Nanobody designs against a Devosia RelE/ParE family toxin

Target sequence: MKQRSVILLESAKRDLRDLTIWLAKEVSPAVARRYVDNVQSRIATLHLGAERGTIRDAGRALRVIGILPRTSLVFSVDDSHVYILRVLHGGQLFEFDDGDDQVDP

Starting nanobody sequence: EVQLVESGGGVVQPGGSLRLSCVASRITVSGNAMAWYRQTPGNQRDWLATIISESNKNYADSVKGRFTVSRDNAKNTVYLQMNSLRPEDTALYYCRDYSYGYWGQGTLVTVSS

Backbone model:
């Protein structure tokens, strides 16, 4: 079983920060913390078995997986790393080159 | 807002080489996925190459072995080294912040004898 380091790109870190701020305002800081902690725990599971989900951009080897009912990850896997590009929530869109410009959980 | 500025385009003969540059602002190239595309009149933009890290680079089949993507983190710049250029490589070349989808203005490459 191949182990990999999970690395959040700046875009994914910004997504998590934006999600935290949004939930803290719309619900509460406590809910935001719990939800984002759960998201981060789900991201961490990719250190094992990262070669999963739907390949959406074959030329760039991007993968998409739903990690919670309203949250999806866009990520790339190589021999030693998993790079998290985006954390999409609530029907946010990510443009793929295969002509599909939508990702829903 | 993210700005991407491409440069290094020009006219070269078949078999020649060019290096394109893309200078980024408001993001770091080392912290984001960066990509190169090209476009000919009347066609969609075609993906060419993506760099996520030094160990994670991907290329379209049409340019694999001829083009190399790289970056210089100190200059916040992504490069596309283009070798063995062919007339069909004539296009407007774009840099893209693949993570968010921002585009540069493009730099023109013409391969002509």
């Amino acid at each position: 079983m191949k182990q990999r380091s999970v690395i959040l790109l700046e875009s994914a870190k910004r997504d998590l920060r934006d999600l935290t701020i949004w939930l803290a305002k719309e619900v509460s800081p406590a809910v935001a913390r719990r939800y984002v902690d759960n998201v981060q725990s789900r991201i961490a599971t990719l250190h094992l078995g990262a070669e999963r989900g739907t390949i959406r951009d074959a030329g760039r080897a991007l993968r998409v997986i739903g990690i919670l009912p309203r949250t999806s990850l866009v990520f790339s896997v190589d021999d030693s790393h998993v790079y998290i590009l985006r954390v999409l929530h609530g029907g946010q869109l990510f443009e793929f080159d295969d002509g599909d410009d939508q990702v829903d959980p | 807002e993210v700005q991407l500025v491409e440069s290094g385009g020009g006219v070269v003969q078949p078999g020649g080489s060019l290096r394109l540059s893309c200078v980024a602002s408001r993001i770091t190239v080392s912290g984001n996925a960066m990509a190169w595309y090209r476009q000919t009149p009347g066609n969609q933009r075609d993906w060419l190459a993506t760099i996520i890290s030094e160990s994670n680079k991907n290329y379209a089949d049409s340019v694999k072995g001829r083009f190399t993507v790289s970056r210089d983190n100190a200059k916040n710049t992504v490069y596309l080294q283009m070798n063995s250029l062919r007339p069909e490589d004539t296009a407007l070349y774009y840099c893209r912040d693949y993570s968010y989808g921002y585009w540069g203005q493009g730099t023109l490459v013409t391969v002509s004898s």

The target is a type II toxin-antitoxin system toxin of the RelE/ParE family. The site spans its helical residues Glu10, Ser11, Arg14 and Asp15, a strand surface including Leu62, Ser76, Tyr83, Leu85 and Arg86, and loop residues such as Leu9, Arg60, Asp78 and Phe94. Residues are numbered sequentially along each chain, without an antibody numbering scheme. All structures and outcomes here are computed, and none has been checked by experiment. Each trial makes swaps in the nanobody and is compared with the running best, initially the starting sequence.

Trial 1 puts isoleucine in place of Ser53 in CDR2 and aspartate in place of Tyr98 in CDR3. Predicted affinity is lower. Ile53 still rests against target Tyr83 but cannot hydrogen bond to it as the serine does. Asp98 forms a salt bridge with target Arg60, which may be poor compensation for the tyrosine's packing against target Leu62, Leu85 and Phe94.

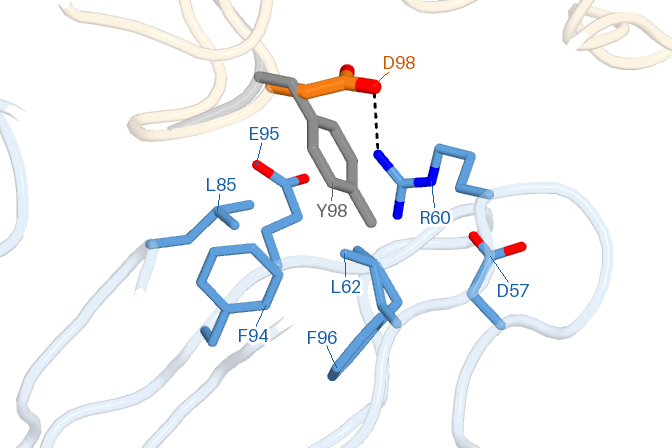
Aspartate in place of Tyr98 near target Arg60, Leu62, Leu85 and Phe94, with the old side chain gray, the new one orange and target residues blue. Dashes in these pictures mark polar contacts in a single prediction; the text counts only contacts that most of the models share.

Trial 2 tries proline in place of Ser53 and phenylalanine in place of Tyr98. The predicted effect is negative. Pro53 trades the hydrogen bond to target Tyr83 for contact with target Leu9. Phe98 keeps target Leu62 and Phe94 and adds Arg60, but leaves Leu85. Either loss could be responsible.

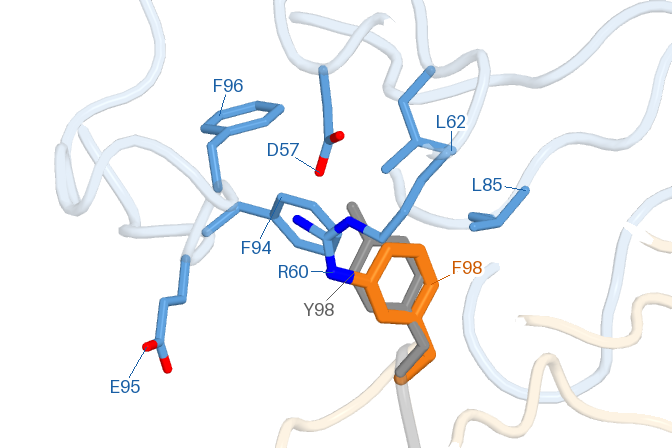
Phenylalanine in place of Tyr98, with target Arg60, Leu62, Leu85 and Phe94.

Trial 3 combines leucine in place of Asn32 in CDR1 with alanine in place of Ile52 in CDR2. This is expected to reduce affinity sharply, and no reliable binding arrangement emerges. Leucine cannot reproduce the asparagine's hydrogen bond to target Glu10, and alanine probably covers less of target Tyr83 than isoleucine does.

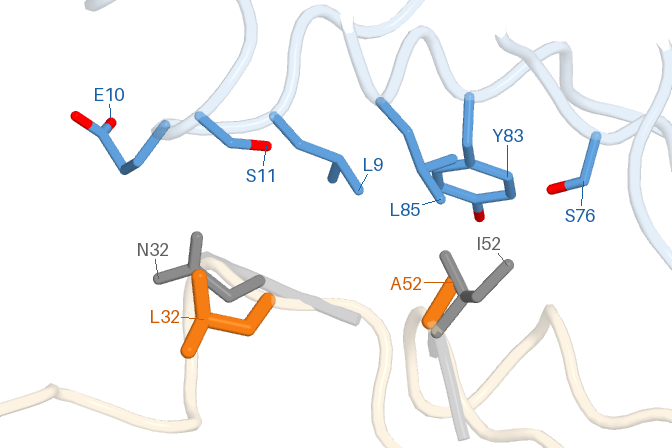
Leucine in place of Asn32 and alanine in place of Ile52, with target Leu9, Glu10 and Tyr83.

In trial 4, methionine goes in place of Asn56 in CDR2 and lysine in place of Arg96 in CDR3. Predicted affinity is essentially unchanged, and the swaps are not kept. Met56 exchanges a hydrogen bond to target Ser76 for packing on target Tyr83. Lys96 gives up the salt bridge to target Glu95 and only grazes target Gln102. Neither original bond seems essential.

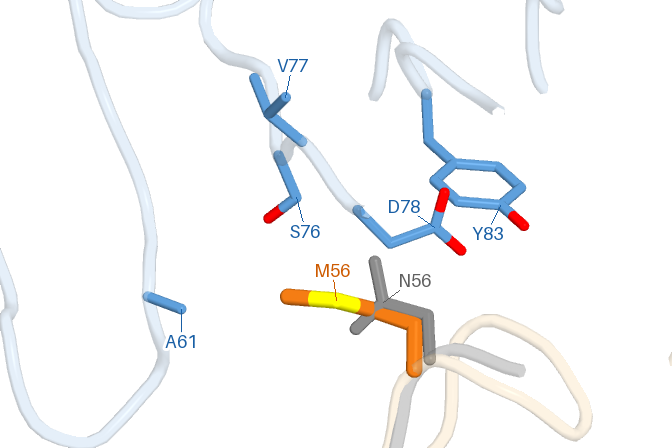
Methionine in place of Asn56, with target Ser76, Asp78 and Tyr83.

Trial 5 uses tyrosine in place of Arg96 and threonine in place of Ser99, both in CDR3. The predicted effect is negative. Tyr96 finds no lasting partner, and framework Tyr37 loses target Asp97. Ser99 hydrogen bonds to target Ser11 and, through its backbone, to target Arg86, whereas Thr99 makes a backbone bond to target Arg14. The branched side chain may fit this spot poorly.

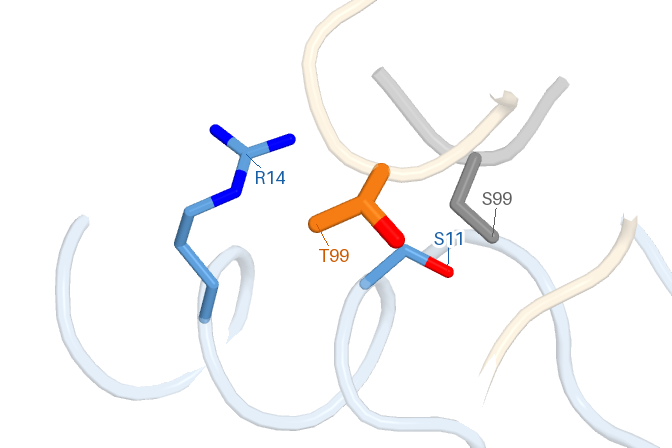
Threonine in place of Ser99 near target Ser11 and Arg14, with the old binder laid onto the new pose.

With glycine in place of Asn56 and isoleucine in place of Ser99, trial 6 has much lower predicted affinity. The complex is too uncertain for its contacts to be read. Glycine removes the side chain that bonds to target Ser76, while isoleucine may crowd the space by target Ser11 and Arg86.

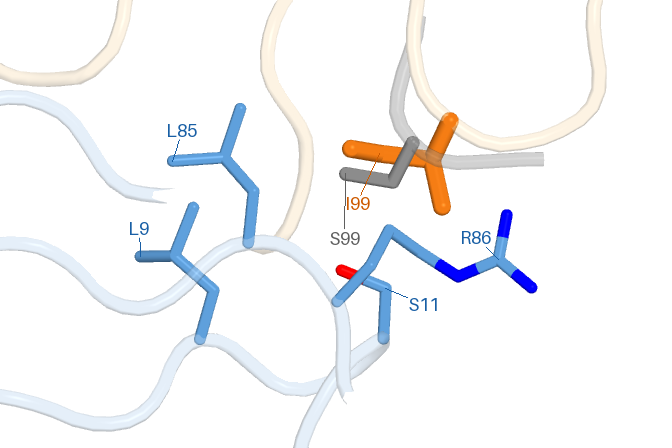
Isoleucine in place of Ser99, with target Ser11, Leu85 and Arg86.

Trial 7 places alanine in place of Asn56 and proline in place of Tyr98. The pair is expected to reduce affinity. Ala56 packs on target Tyr83 instead of bonding to target Ser76. Pro98 only brushes target Arg60 and Phe94, and binder Ala33 loses target Leu85, so the hydrophobic patch appears less well covered.

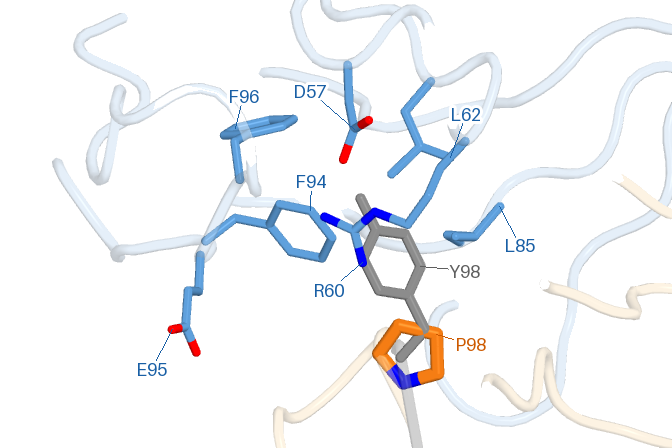
Proline in place of Tyr98, with target Arg60, Leu62, Leu85 and Phe94.

Trial 8 puts leucine in place of Tyr98 and alanine in place of Ser99. Predicted affinity is higher, and this design becomes the running best. Leu98 lies against target Arg60, without the tyrosine's hydrophobic partners. Ala99 gives up target Ser11 but keeps the backbone bond to target Arg86 and now packs on it, as does binder Tyr100. Binder Asn56 switches from target Ser76 to Asp78. Smaller side chains may let CDR3 settle against Arg86, though neither swap can be credited alone.

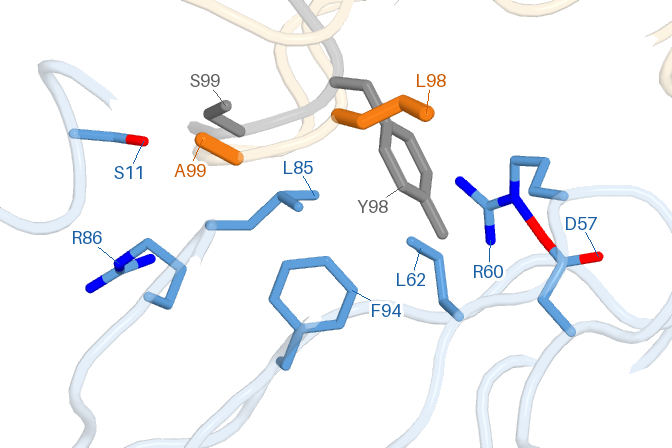
Leucine in place of Tyr98 and alanine in place of Ser99, with target Ser11, Arg60, Leu85 and Arg86.

Trial 9 tests asparagine in place of Ile52 and aspartate in place of Asn56. The predicted effect is strongly negative, with no dependable placement on the target. Ile52 in the running best sits on target Leu9 and Tyr83, a greasy surface ill suited to an amide. Asp56 would also bring a negative charge up to target Asp78, the asparagine's hydrogen bond partner.

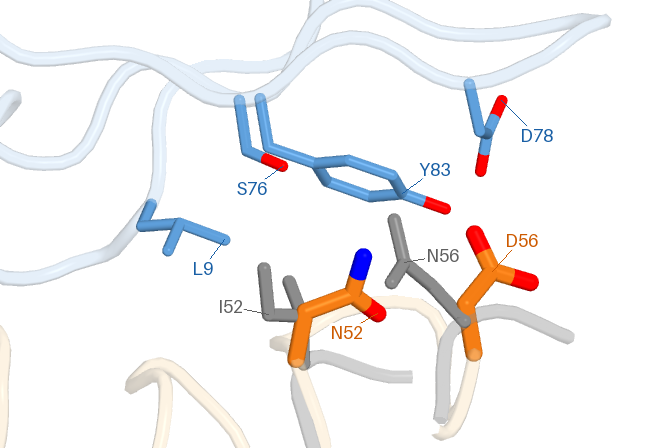
Asparagine in place of Ile52 and aspartate in place of Asn56, laid onto the earlier design's pose near target Leu9, Asp78 and Tyr83.

Trial 10 has valine in place of Ala33 in CDR1 and aspartate in place of Ala99. Predicted affinity is far lower, and the binder's position is unresolved. The alanines pack on target Leu85 and Arg86, respectively. Aspartate might seem a natural partner for that arginine, but both positions may lack room for larger side chains.

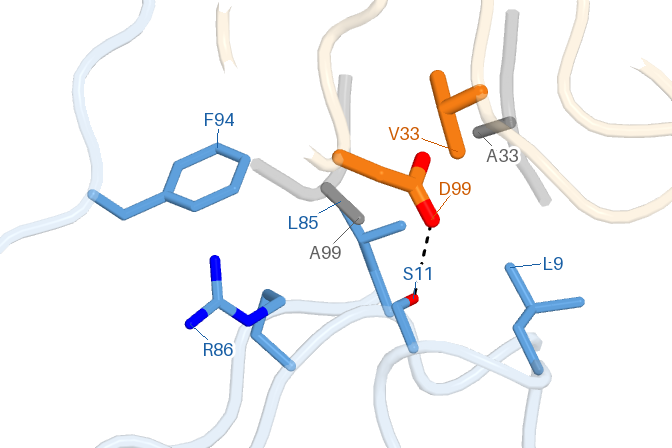
Valine in place of Ala33 and aspartate in place of Ala99, with target Leu9, Leu85 and Arg86.

In trial 11, tyrosine stands in place of Asn32 and threonine in place of Ile52. These swaps are expected to reduce affinity greatly, and they yield no trustworthy complex. Asn32 only skims target Leu9, Glu10 and Ser11 in the running best, but a ring may not fit there. Threonine keeps isoleucine's branching while offering less nonpolar surface to target Leu9 and Tyr83.

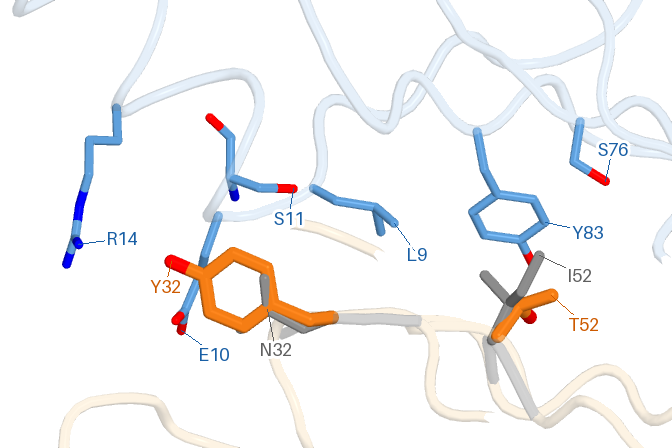
Tyrosine in place of Asn32 and threonine in place of Ile52, laid onto the earlier design's pose near target Leu9, Glu10 and Tyr83.

Trial 12 introduces valine in place of Ser55 in CDR2 and histidine in place of Leu98. Predicted affinity is lower. Position 55 stays marginal, near target Asp78 and Tyr83. His98 loses the packing on target Arg60 and makes only glancing contact with target Leu85, Phe94 and Asp97. Binder Thr28 and Gly31 also lose their hydrogen bonds to target Glu10, suggesting a disturbance that reaches CDR1.

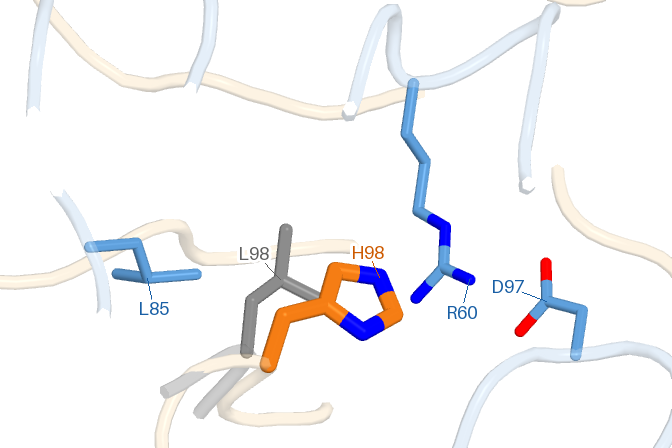
Histidine in place of Leu98, with target Arg60, Leu85 and Asp97.

Trial 13 pairs proline in place of Ile52 with serine in place of Gly101 in CDR3. The predicted effect is strongly negative. Pro52 keeps target Tyr83 but not Leu9, and the nanobody shifts, breaking hydrogen bonds to target Glu10, Arg60 and Asp78. Ser101 gains a bond to the backbone of target Glu95, apparently too little to compensate.

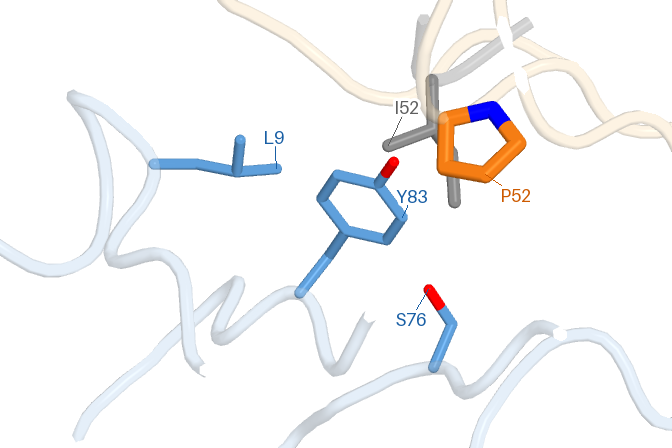
Proline in place of Ile52, with target Leu9, Ser76 and Tyr83.

Trial 14 puts aspartate in place of Arg96 and proline in place of Gly101. This is expected to enhance affinity, and both swaps join the running best. Neither new residue touches the target consistently, so the benefit is probably indirect. Removing Arg96 costs the salt bridge to target Glu95 but takes a positive charge away from target Arg60, and proline may stiffen CDR3. Binder Leu98 now reaches target Leu62, Asn56 bonds to target Ser76 again, and Asn32 bonds to the backbone of target Ser11.

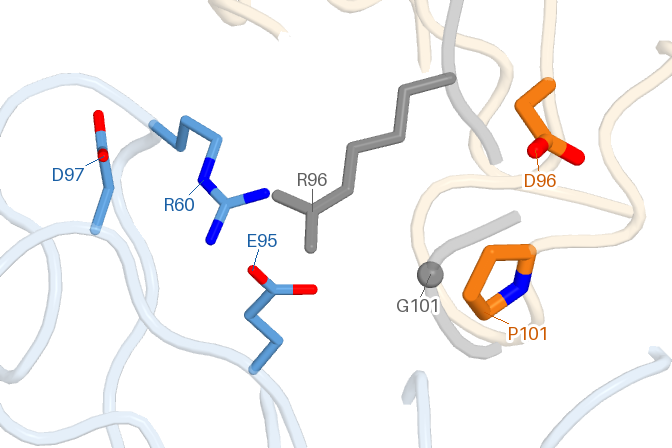
Aspartate in place of Arg96 and proline in place of Gly101, with target Arg60, Glu95 and Asp97.

Trial 15 tries valine in place of Ala33 and arginine in place of Tyr100 in CDR3. Predicted affinity is much lower. Tyr100 packs among target Ser11, Arg14, Asp15 and Arg86, hydrogen bonding to Asp15 and Arg86. Arg100 forms a salt bridge with Asp15 but sits near both target arginines, where repulsion is likely. Val33 adds target Leu9 to its contact with Leu85, while CDR2 loses hydrogen bonds to target Ser76 and Tyr83.

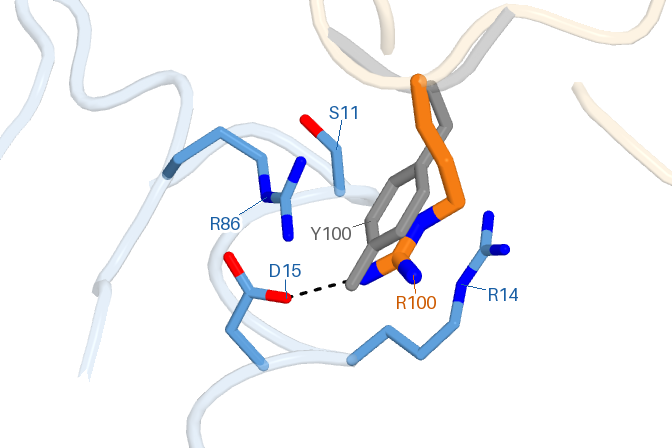
Arginine in place of Tyr100, with target Ser11, Arg14, Asp15 and Arg86.

With tyrosine in place of Leu98 and threonine in place of Ala99, trial 16 is expected to reduce affinity substantially. Tyr98 keeps target Arg60, trades Leu62 and Leu85 for Phe94, and takes over the backbone bond to target Arg86. Thr99 moves from target Leu85 and Arg86 to Ser11, and binder Tyr100 loses target Ser11, Arg14 and Asp15. The added bulk seems to push the loop out of register.

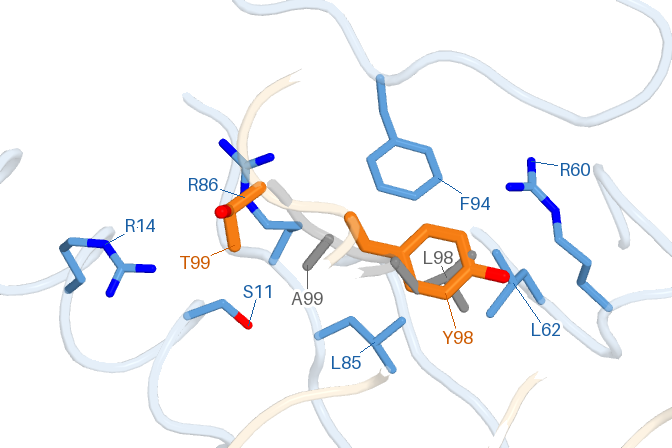
Tyrosine in place of Leu98 and threonine in place of Ala99, with target Ser11, Arg60, Leu85 and Arg86.

Trial 17 sets valine in place of Ser55 and asparagine in place of Tyr102 in CDR3. The predicted effect is neutral, so the running best stands. Val55, like the serine, hardly meets target Asp78. Asn102 loses the tyrosine's hydrogen bond to target Arg14, which suggests that this bond is dispensable.

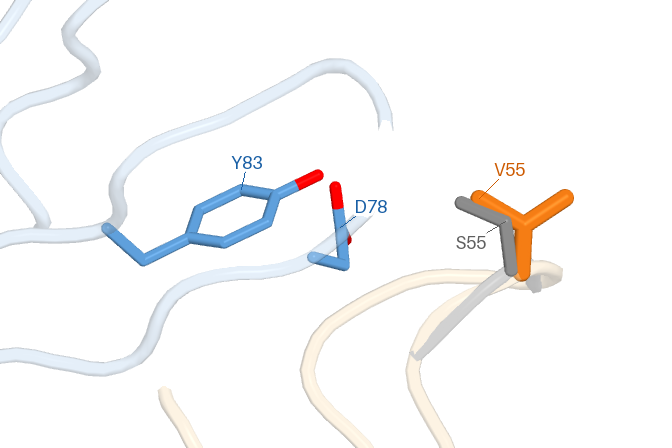
Valine in place of Ser55, with target Asp78 and Tyr83.

Trial 18 puts aspartate in place of both Tyr100 and Tyr102. Predicted affinity is lower. Asp100 just grazes target Arg14, and Asp102 has no stable contact. Binder Asp97 gains a salt bridge with that arginine, but charge pairing apparently cannot replace the packing and hydrogen bonds of Tyr100.

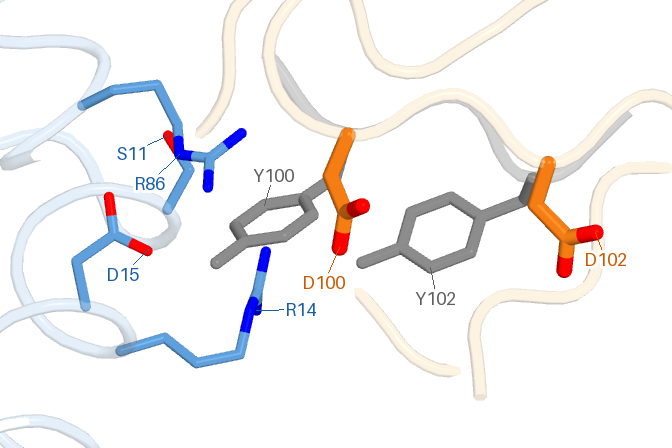
Aspartate in place of Tyr100 and Tyr102, with target Ser11, Arg14, Asp15 and Arg86.

The best design overall comes from trial 14 and carries Asp96, Leu98, Ala99 and Pro101. Its predicted affinity is far higher than that of the starting nanobody, with moderate confidence in the modelled interface.

Final nanobody sequence: EVQLVESGGGVVQPGGSLRLSCVASRITVSGNAMAWYRQTPGNQRDWLATIISESNKNYADSVKGRFTVSRDNAKNTVYLQMNSLRPEDTALYYCDDLAYPYWGQGTLVTVSS

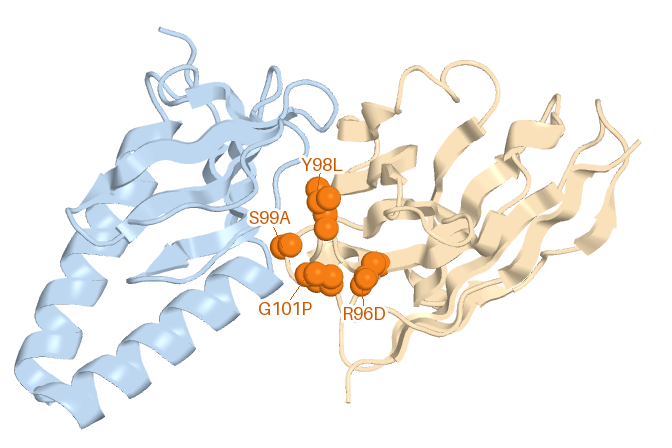
The whole final complex, with the target pale blue, the binder pale orange and side chains that differ from the start as orange spheres.

For this target, the predictions favor a compact, mostly nonpolar CDR3 tip: leucine at 98 against target Arg60, Leu62 and Leu85, and alanine at 99 with its backbone bonded to target Arg86. Next to them, tyrosine at 100 supplies a ring and a hydroxyl between target Arg14, Asp15 and Arg86. Aspartate at 96 and proline at 101 are favored together, probably as indirect support.

Elsewhere, the predictions favor keeping hydrophobic Ile52 on target Leu9 and Tyr83, Ser53 hydrogen bonded to Tyr83, and small Ala33 on target Leu85. Binder Thr28, Gly31 and Asn32 provide hydrogen bonds to target Glu10, and framework Trp47 covers target Gly59 and Arg60. Positions 55 and 102 look tolerant, and 56 accepts methionine as well as asparagine.

The predictions argue against smaller or polar residues at 52, branched side chains at 33 or 99, and charged residues at 98 through 100, even where a salt bridge forms. Because every swap is tested with a partner, these single-position preferences remain inferences.